# Designing a minibinder against a betaproteobacterial cyclase/dehydrase

The target was a cyclase/dehydrase from Betaproteobacteria, or possibly one domain of it.

Target sequence: MQVRRSALVARPASHLFDLIEGAEHYPAFLPWCAGATILVRDDSVVSADISIRFKGMGFEIRTRNPKRRPEFMAIYLERGPFRRFYGEWQLKVLAEDACKVNFLLDYEFDSAVMTRMAGPVFDKIADKLVDAFVQRAIDVPPPVLAPTAPAEAPRAPDADWPPP

The binder was a miniprotein of 88 residues.

Starting sequence: MSSSSSSKPIIVRTRRTGPYSYAIEAEPIEEPTPTSYTAEQAEDVVDLLSLRIRQFEELGRKADAGTLTEEEARRMAALERAIERYAQ

Computed backbone of the complex, before any changes:
Amino acid sequence: MQVRRSALVARPASHLFDLIEGAEHYPAFLPWCAGATILVRDDSVVSADISIRFKGMGFEIRTRNPKRRPEFMAIYLERGPFRRFYGEWQLKVLAEDACKVNFLLDYEFDSAVMTRMAGPVFDKIADKLVDAFVQRAIDVPPPVLAPTAPAEAPRAPDADWPPP
Amino acid sequence: MSSSSSSKPIIVRTRRTGPYSYAIEAEPIEEPTPTSYTAEQAEDVVDLLSLRIRQFEELGRKADAGTLTEEEARRMAALERAIERYAQ
């Protein structure tokens, strides 16, 4: 199964990245997350145990997330009921107060029973994940800094700027 | 061998379609101009304009409902100026 989602967000890429990276806060706004514990966190990686609950079932996963703030976070699985599991968050800075988020998740449960029972519900969780983080970014604005006007579109390309 | 026509420069324009609405038009051209973009840059420009237009439309609904704050009115004017830079 592969899930691909994108969104345009009127928030800094760093703000959205920090919400995604902050797994210990997931239970506050993700209904499927019953708990999350950070195991390792430094500038290049975050690892967490995450409890997933939905529709009278649940499971635990352990993730390892190599990252480059604010643009990139990978999702590798160290534990969980999956034969394969890989994800990516890619955030593109469009302006100081705007970004594009791209989310990829590719997974296969390790049994046919789990695939039938958990697959459809987990697909919905994955499909809604970008929307959940976008809504959280709206609900929890970034710290107030010096005011900026809504940023202009990206600079004209260098092809517009001689020298050829 | 893919000598792709996707390397053509692109002009991006906005066109006002209502009191709070715009359409985005992106057209390939044969030769670069001072305001043209590569295909990759044009995608970013279109994405940012799409976001700015959506923000403008949302504030327009608040203006019609009579719930627009003074801060939001300043933001709406700034969004309009940014979008209008692409109108010809």

The site was a patch of target strands and loops, with nonpolar Leu8, Val9, Ala10, Leu94, Ala95 and Ala98 alongside charged Lys92, Asp97 and Lys100. The binder's first helix lay across it, with Asp44, Asp47 and Arg52 forming salt bridges to Lys92, Lys100 and Asp97, respectively. Both binder helices also met the target's proline-rich tail around Pro150 to Ala153.

All structures and binding effects described here were computed, and none was measured. Each round mutated the best design so far, called the reference, and was compared with it.

Round 1. Asp47Tyr + Gln55Val made predicted binding much weaker, and the starting design remained the reference. Asp47, in the first helix, had rested against target Leu8 and paired with Lys100, while Gln55 only grazed Ala10. The variant could not be placed reliably on the target. A bulky, neutral tyrosine cannot form that salt bridge, which may explain the loss.

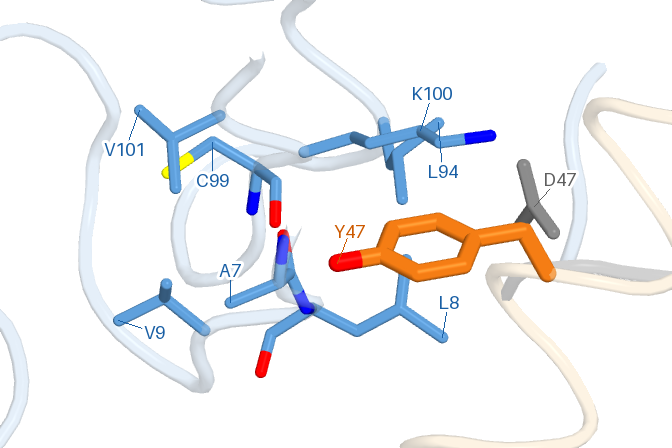
Asp47Tyr overlaid on the earlier pose near target Leu8, Leu94 and Lys100, with the old side chain gray, the new one orange and target residues blue. Here and below, any dashes link polar atoms that lie close in one sampled model; the text follows the consensus of the predictions, so the two can differ.

Round 2. With Thr35Asp + Arg85Lys, predicted affinity rose, and this variant became the reference. Binder loop position 35 had no stable contact before or after. In the second helix, Arg85 had formed a salt bridge with target Glu152, whereas lysine found no lasting partner. Binder Leu48 gained contact with target Leu94, but the contacts at the mutated positions did not explain the improvement.

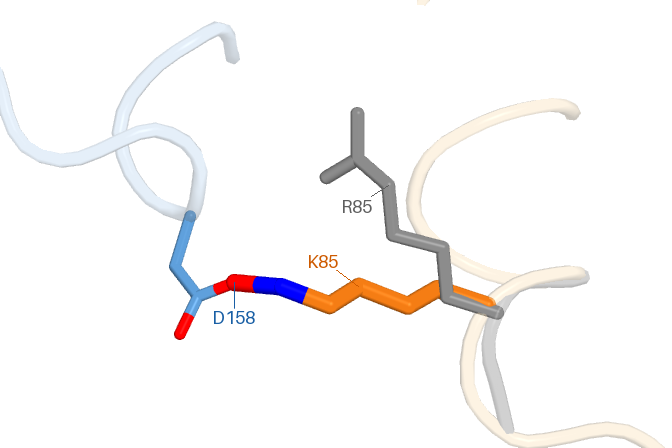
Arg85Lys near target Asp158, with the old binder overlaid on the new pose.

Round 3. Asp47Asn + Leu48Ile was predicted to be strongly deleterious and was discarded. Asp47 had paired with target Lys100, and Leu48 had lain against Leu94 and Ala95; afterwards, the binding mode was uncertain. Asparagine is about the size of aspartate but uncharged, suggesting that charge mattered. Isoleucine's branch near the backbone could also have spoiled the fit.

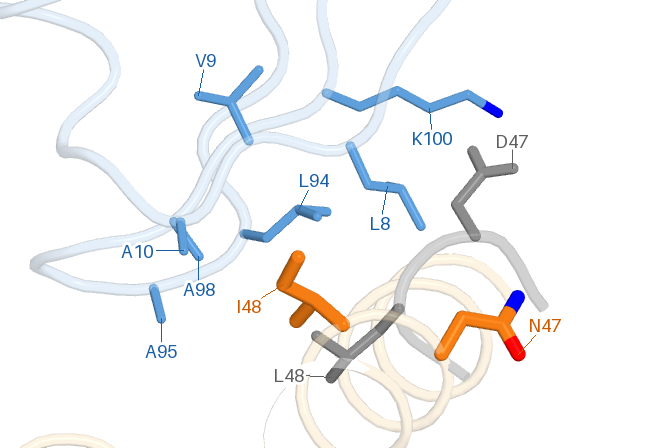
Leu48Ile and Asp47Asn among target Leu8, Leu94, Ala95 and Lys100.

Round 4. Leu51Ile + Gln55Val was predicted to boost binding, and both mutations were carried forward. In the first helix, Ile51 kept leucine's contacts with target Leu8, Ala10 and Ala98 but not Val9. Val55, like glutamine, only brushed Ala10. The binder shifted, its Glu43 gaining a salt bridge to Lys100 as Asp47 lost some packing there. Isoleucine may have seated the helix better on this nonpolar patch. Valine's acceptance here also pointed to Asp47Tyr as the trouble in round 1.

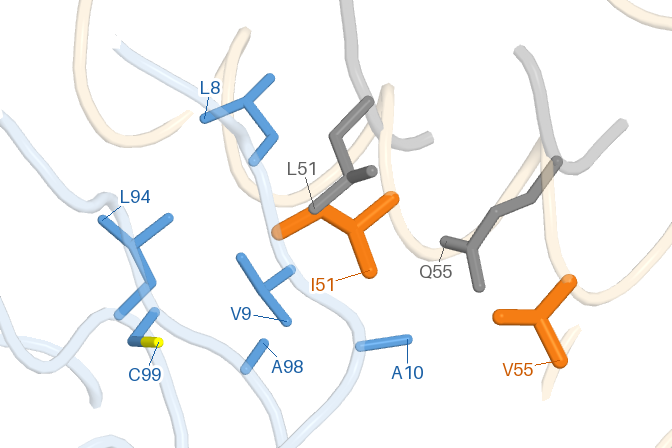
Leu51Ile and Gln55Val beside target Leu8, Val9, Ala10 and Ala98.

Round 5. Predicted affinity fell sharply with Gln41Tyr + Val45Ser, so the reference stood. Neither binder position held a stable target contact before or after, yet the pose moved and the bridge from Glu43 to target Lys100 disappeared. Serine may have destabilized the first helix or removed useful nonpolar surface, but the direct contacts offered no explanation.

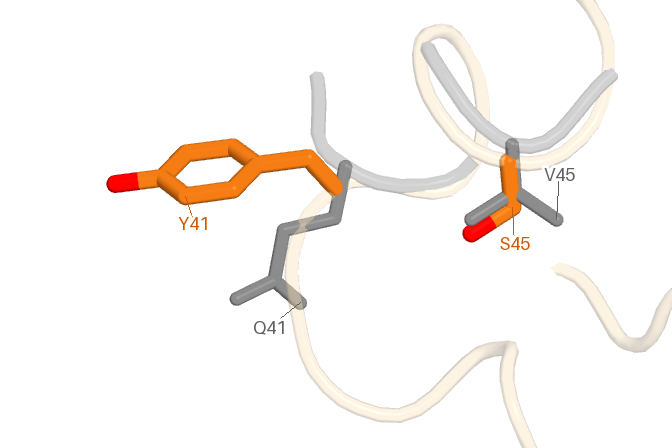
Val45Ser and Gln41Tyr, with the old binder overlaid on the new pose and no target residue close enough to draw.

Round 6. The predicted effect of Glu43Gln + Tyr86Leu was positive, making this the new reference. Gln43 gave up the salt bridge to target Lys100. In the second helix, Leu86 lay against Trp161 of the target's tail, where tyrosine had lacked a stable contact. The pose changed: binder Val45 met Pro162, while Tyr37 hydrogen-bonded to the Pro162 backbone and leaned on Pro164. The smaller, nonpolar leucine may have made room for tryptophan, with the new tail contacts outweighing the lost bridge.

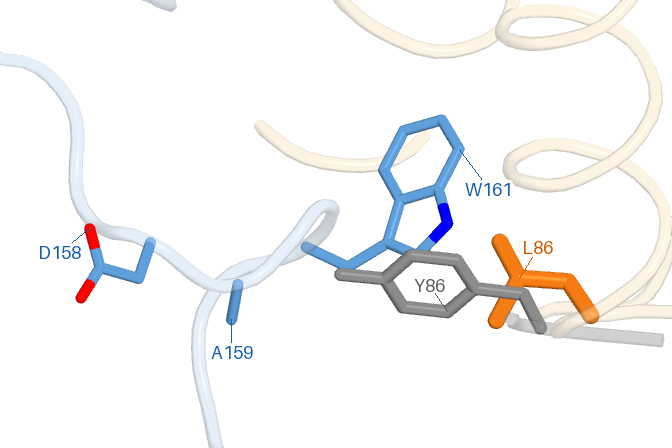
Tyr86Leu beside target Asp158, Ala159 and Trp161.

Round 7. Asp47Leu + Ala82His was predicted to diminish binding greatly and was dropped. No dependable pose emerged. Leucine could not replace Asp47's charge opposite target Lys100. Ala82, in the second helix, had sat against Asp160 and hydrogen-bonded through its backbone to Trp161, a close approach that the larger histidine might have obstructed.

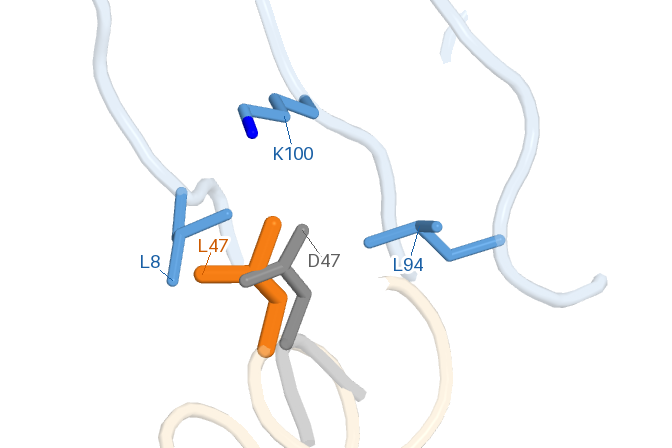
Asp47Leu overlaid on the earlier pose near target Leu8, Leu94 and Lys100.

Round 8. For Asp47Leu + Lys85Ala, predicted binding was far weaker, and neither mutation was kept. In the current reference, Lys85 formed a salt bridge with Asp160 of the target's tail. The pair therefore removed charges facing both the strands and the tail, plausibly explaining why no convincing complex was obtained. Their separate costs were unknown.

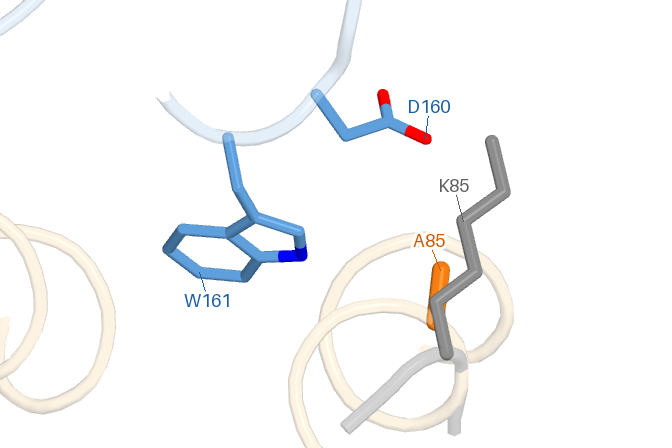
Lys85Ala overlaid on the earlier pose near target Asp160 and Trp161.

Round 9. Gln41Ile + Leu86Val lowered predicted affinity and was set aside. Gln41 had lightly touched target Pro163 and Pro164, and Leu86 had met Trp161; neither replacement held a stable contact. As the pose shifted, binder Tyr37 lost the tail and Leu48 lost Trp161. Valine was perhaps too short to reach the tryptophan ring.

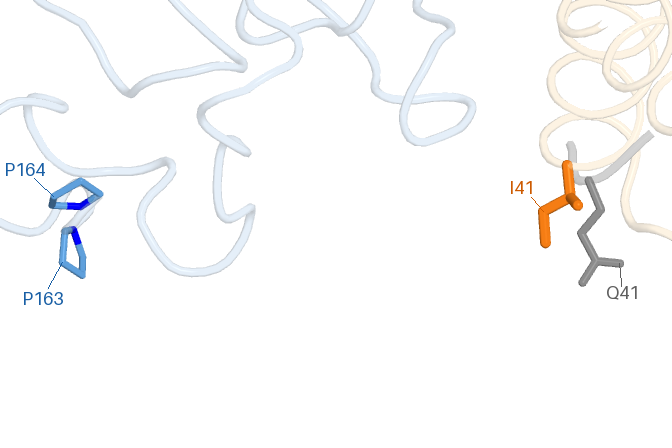
Gln41Ile near target Pro163 and Pro164.

Round 10. Tyr37Phe + Asp47Ala had a strongly negative predicted effect, leaving the reference unchanged. Phenylalanine, lacking tyrosine's hydroxyl, lost the hydrogen bond to target Pro162 and the contact with Pro164, merely skimming Pro157. Ala47 still touched Leu8 but could not pair with Lys100. In the shifted pose, binder Val45 left Pro162, and Leu49 and Arg52 left Trp161. Either lost polar interaction could have contributed.

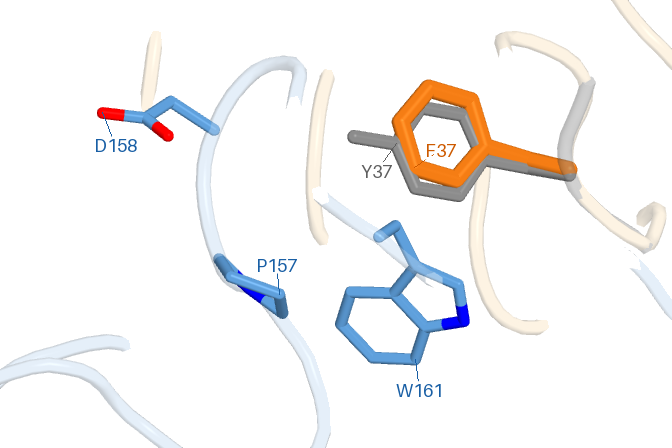
Tyr37Phe near target Pro157, Asp158 and Trp161, with the old binder overlaid on the new pose.

Round 11. Asp35Met + Asp44Gln brought a steep fall in predicted affinity and was rejected. The variant had no trustworthy placement. Asp35 had only grazed target Pro164, whereas Asp44, in the first helix, had contacted Leu94 and formed a salt bridge with Lys92. Neutralizing Asp44 therefore seemed the likelier cause.

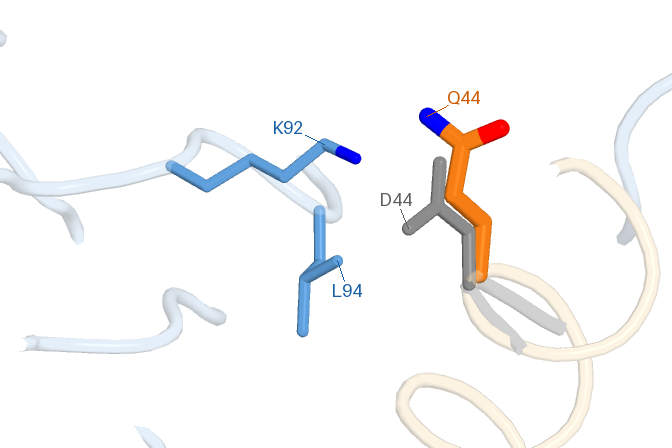
Asp44Gln overlaid on the earlier pose near target Lys92 and Leu94.

Round 12. Leu49Gln + Lys85Ile was predicted to be highly deleterious, and the reference stayed. Binder Leu49 had lain against target Trp161, and Lys85 had paired with Asp160. The variant's pose was unresolved. Putting a polar group by the aromatic ring and a nonpolar one by the carboxylate probably mismatched both tail residues.

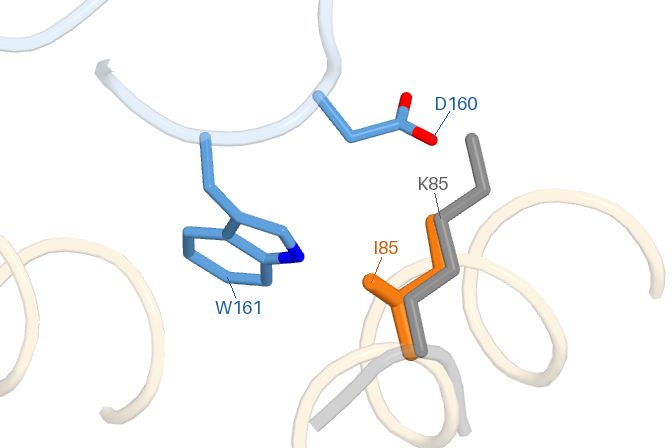
Lys85Ile overlaid on the earlier pose near target Asp160 and Trp161.

Round 13. Predicted binding was weaker with Ser36Phe + Lys85Arg, which was not retained. Binder loop residue Ser36 had brushed target Pro164, while phenylalanine found no stable partner. Arg85 kept the positive charge but lost Asp160, only glancing off Glu152, and Ala82 lost its backbone hydrogen bond to Trp161. Together with round 2, this suggested that lysine's shape mattered as well as its charge.

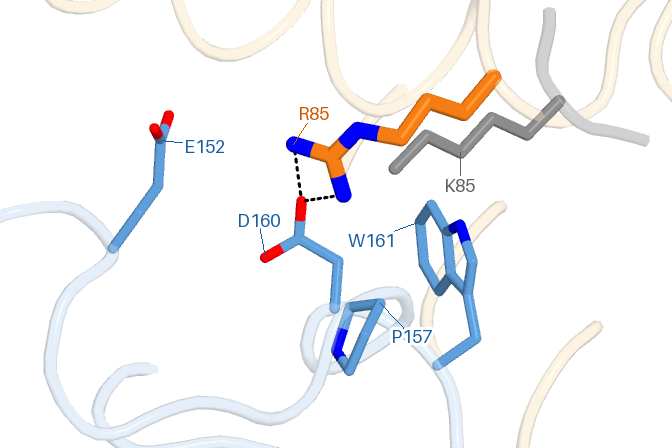
Lys85Arg near target Glu152, Pro157, Asp160 and Trp161.

Round 14. Thr14Val + Ile51Leu was predicted to diminish binding severely and was discarded. Position 14, in a binder strand, had no stable target contact either way. Leu51 regained target Val9 and kept Leu8, Ala10 and Ala98, but the pose moved and binder Tyr37 and Val45 lost the tail. As in round 4, isoleucine may have positioned the helix better despite touching less, although an effect of Thr14Val could not be excluded.

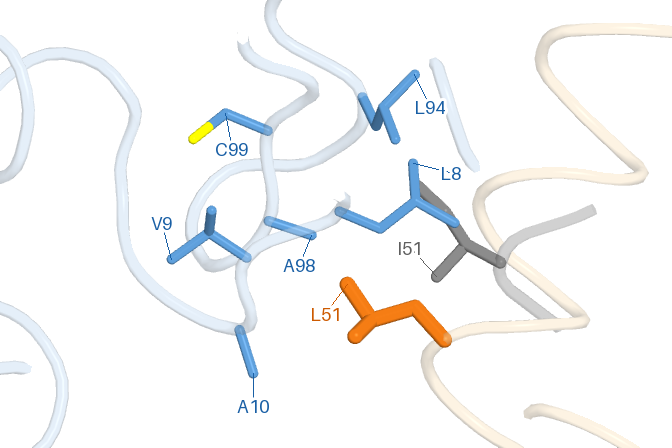
Ile51Leu beside target Leu8, Val9, Ala10 and Ala98.

Round 15. With Tyr37His + Arg52Lys, predicted affinity dropped greatly, so the reference held. Tyr37 had engaged target Pro162 and Pro164, while Arg52 had paired with Asp97 and lain against Trp161. Neither replacement kept a stable contact. The pose shifted, and binder Val45, Leu48 and Leu49 also lost the tail. Histidine may have lacked tyrosine's reach, and lysine lacks the flat guanidinium group that can engage a carboxylate and an aromatic ring together.

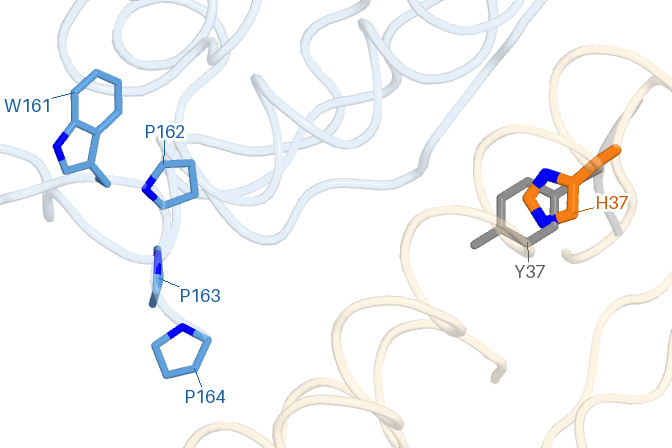
Tyr37His near target Trp161, Pro162, Pro163 and Pro164.

Round 16. The predicted effect of Ser36Thr + Leu86Tyr was negative, and it was not adopted. Thr36 grazed target Ala156 instead of Pro164, and Tyr86 brushed Ala153 instead of meeting Trp161. In the altered pose, binder Tyr37 lost its hydrogen bond, Val45 left Pro162 and Leu48 left Trp161. With rounds 6 and 9, this suggested that leucine fitted the tryptophan better than a larger or smaller residue.

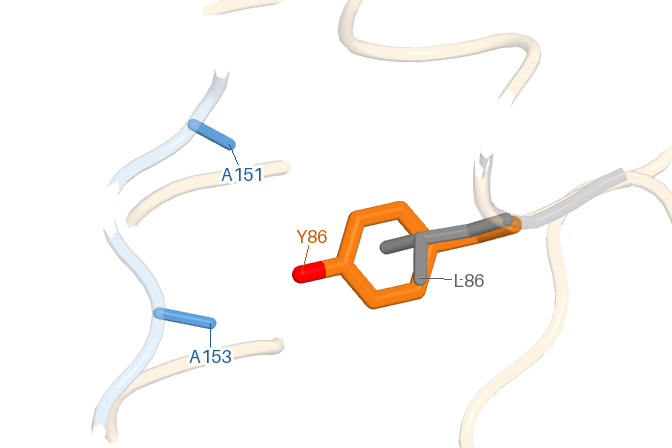
Leu86Tyr near target Ala151 and Ala153, with the old binder overlaid on the new pose.

The best design overall came from round 6 and carried Thr35Asp + Glu43Gln + Leu51Ile + Gln55Val + Arg85Lys + Tyr86Leu. Its predicted binding was much stronger than that of the start, and its interface was modelled with confidence.

Final sequence: MSSSSSSKPIIVRTRRTGPYSYAIEAEPIEEPTPDSYTAEQAQDVVDLLSIRIRVFEELGRKADAGTLTEEEARRMAALERAIEKLAQ

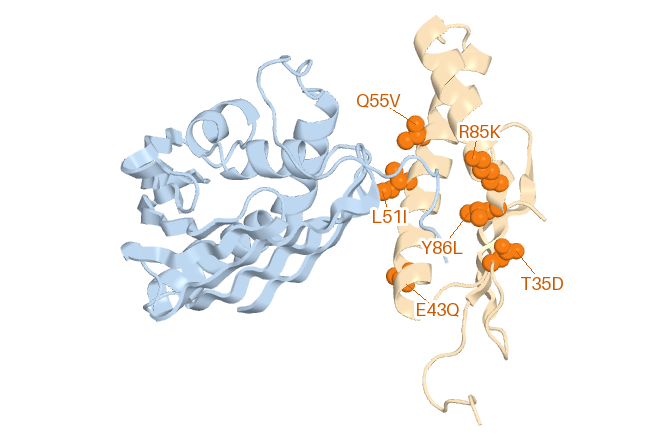
The final complex, with the target pale blue, the binder pale orange and side chains that differ from the start shown as orange spheres.

Because mutations came in pairs, preferences at single positions remained inferences. At the target's strands, the predictions favored acidic binder residues Asp44 and Asp47 opposite Lys92 and Lys100. Nonpolar Leu48 covered target Leu94 and Ala95, and Ile51 covered Leu8, Ala10 and Ala98. Binder Arg54, never varied, hydrogen-bonded to the Leu8 backbone.

At the target's tail, the predictions favored surrounding Trp161 with binder Leu48, Leu49, Leu86 and Arg52, the last also pairing with Asp97. They favored a small Ala82 close to the tail, Lys85 opposite Asp160, nonpolar Val45 against Pro162, and Tyr37 bonded to the Pro162 backbone beside Pro164.

The predictions argued against neutralizing binder positions 44, 47 or 85, adding bulk at 82, and placing polar residues at 45 or 49. They also discouraged seemingly conservative swaps at 37, 51, 52, 85 and 86, all of which accompanied lost contacts with the target's tail.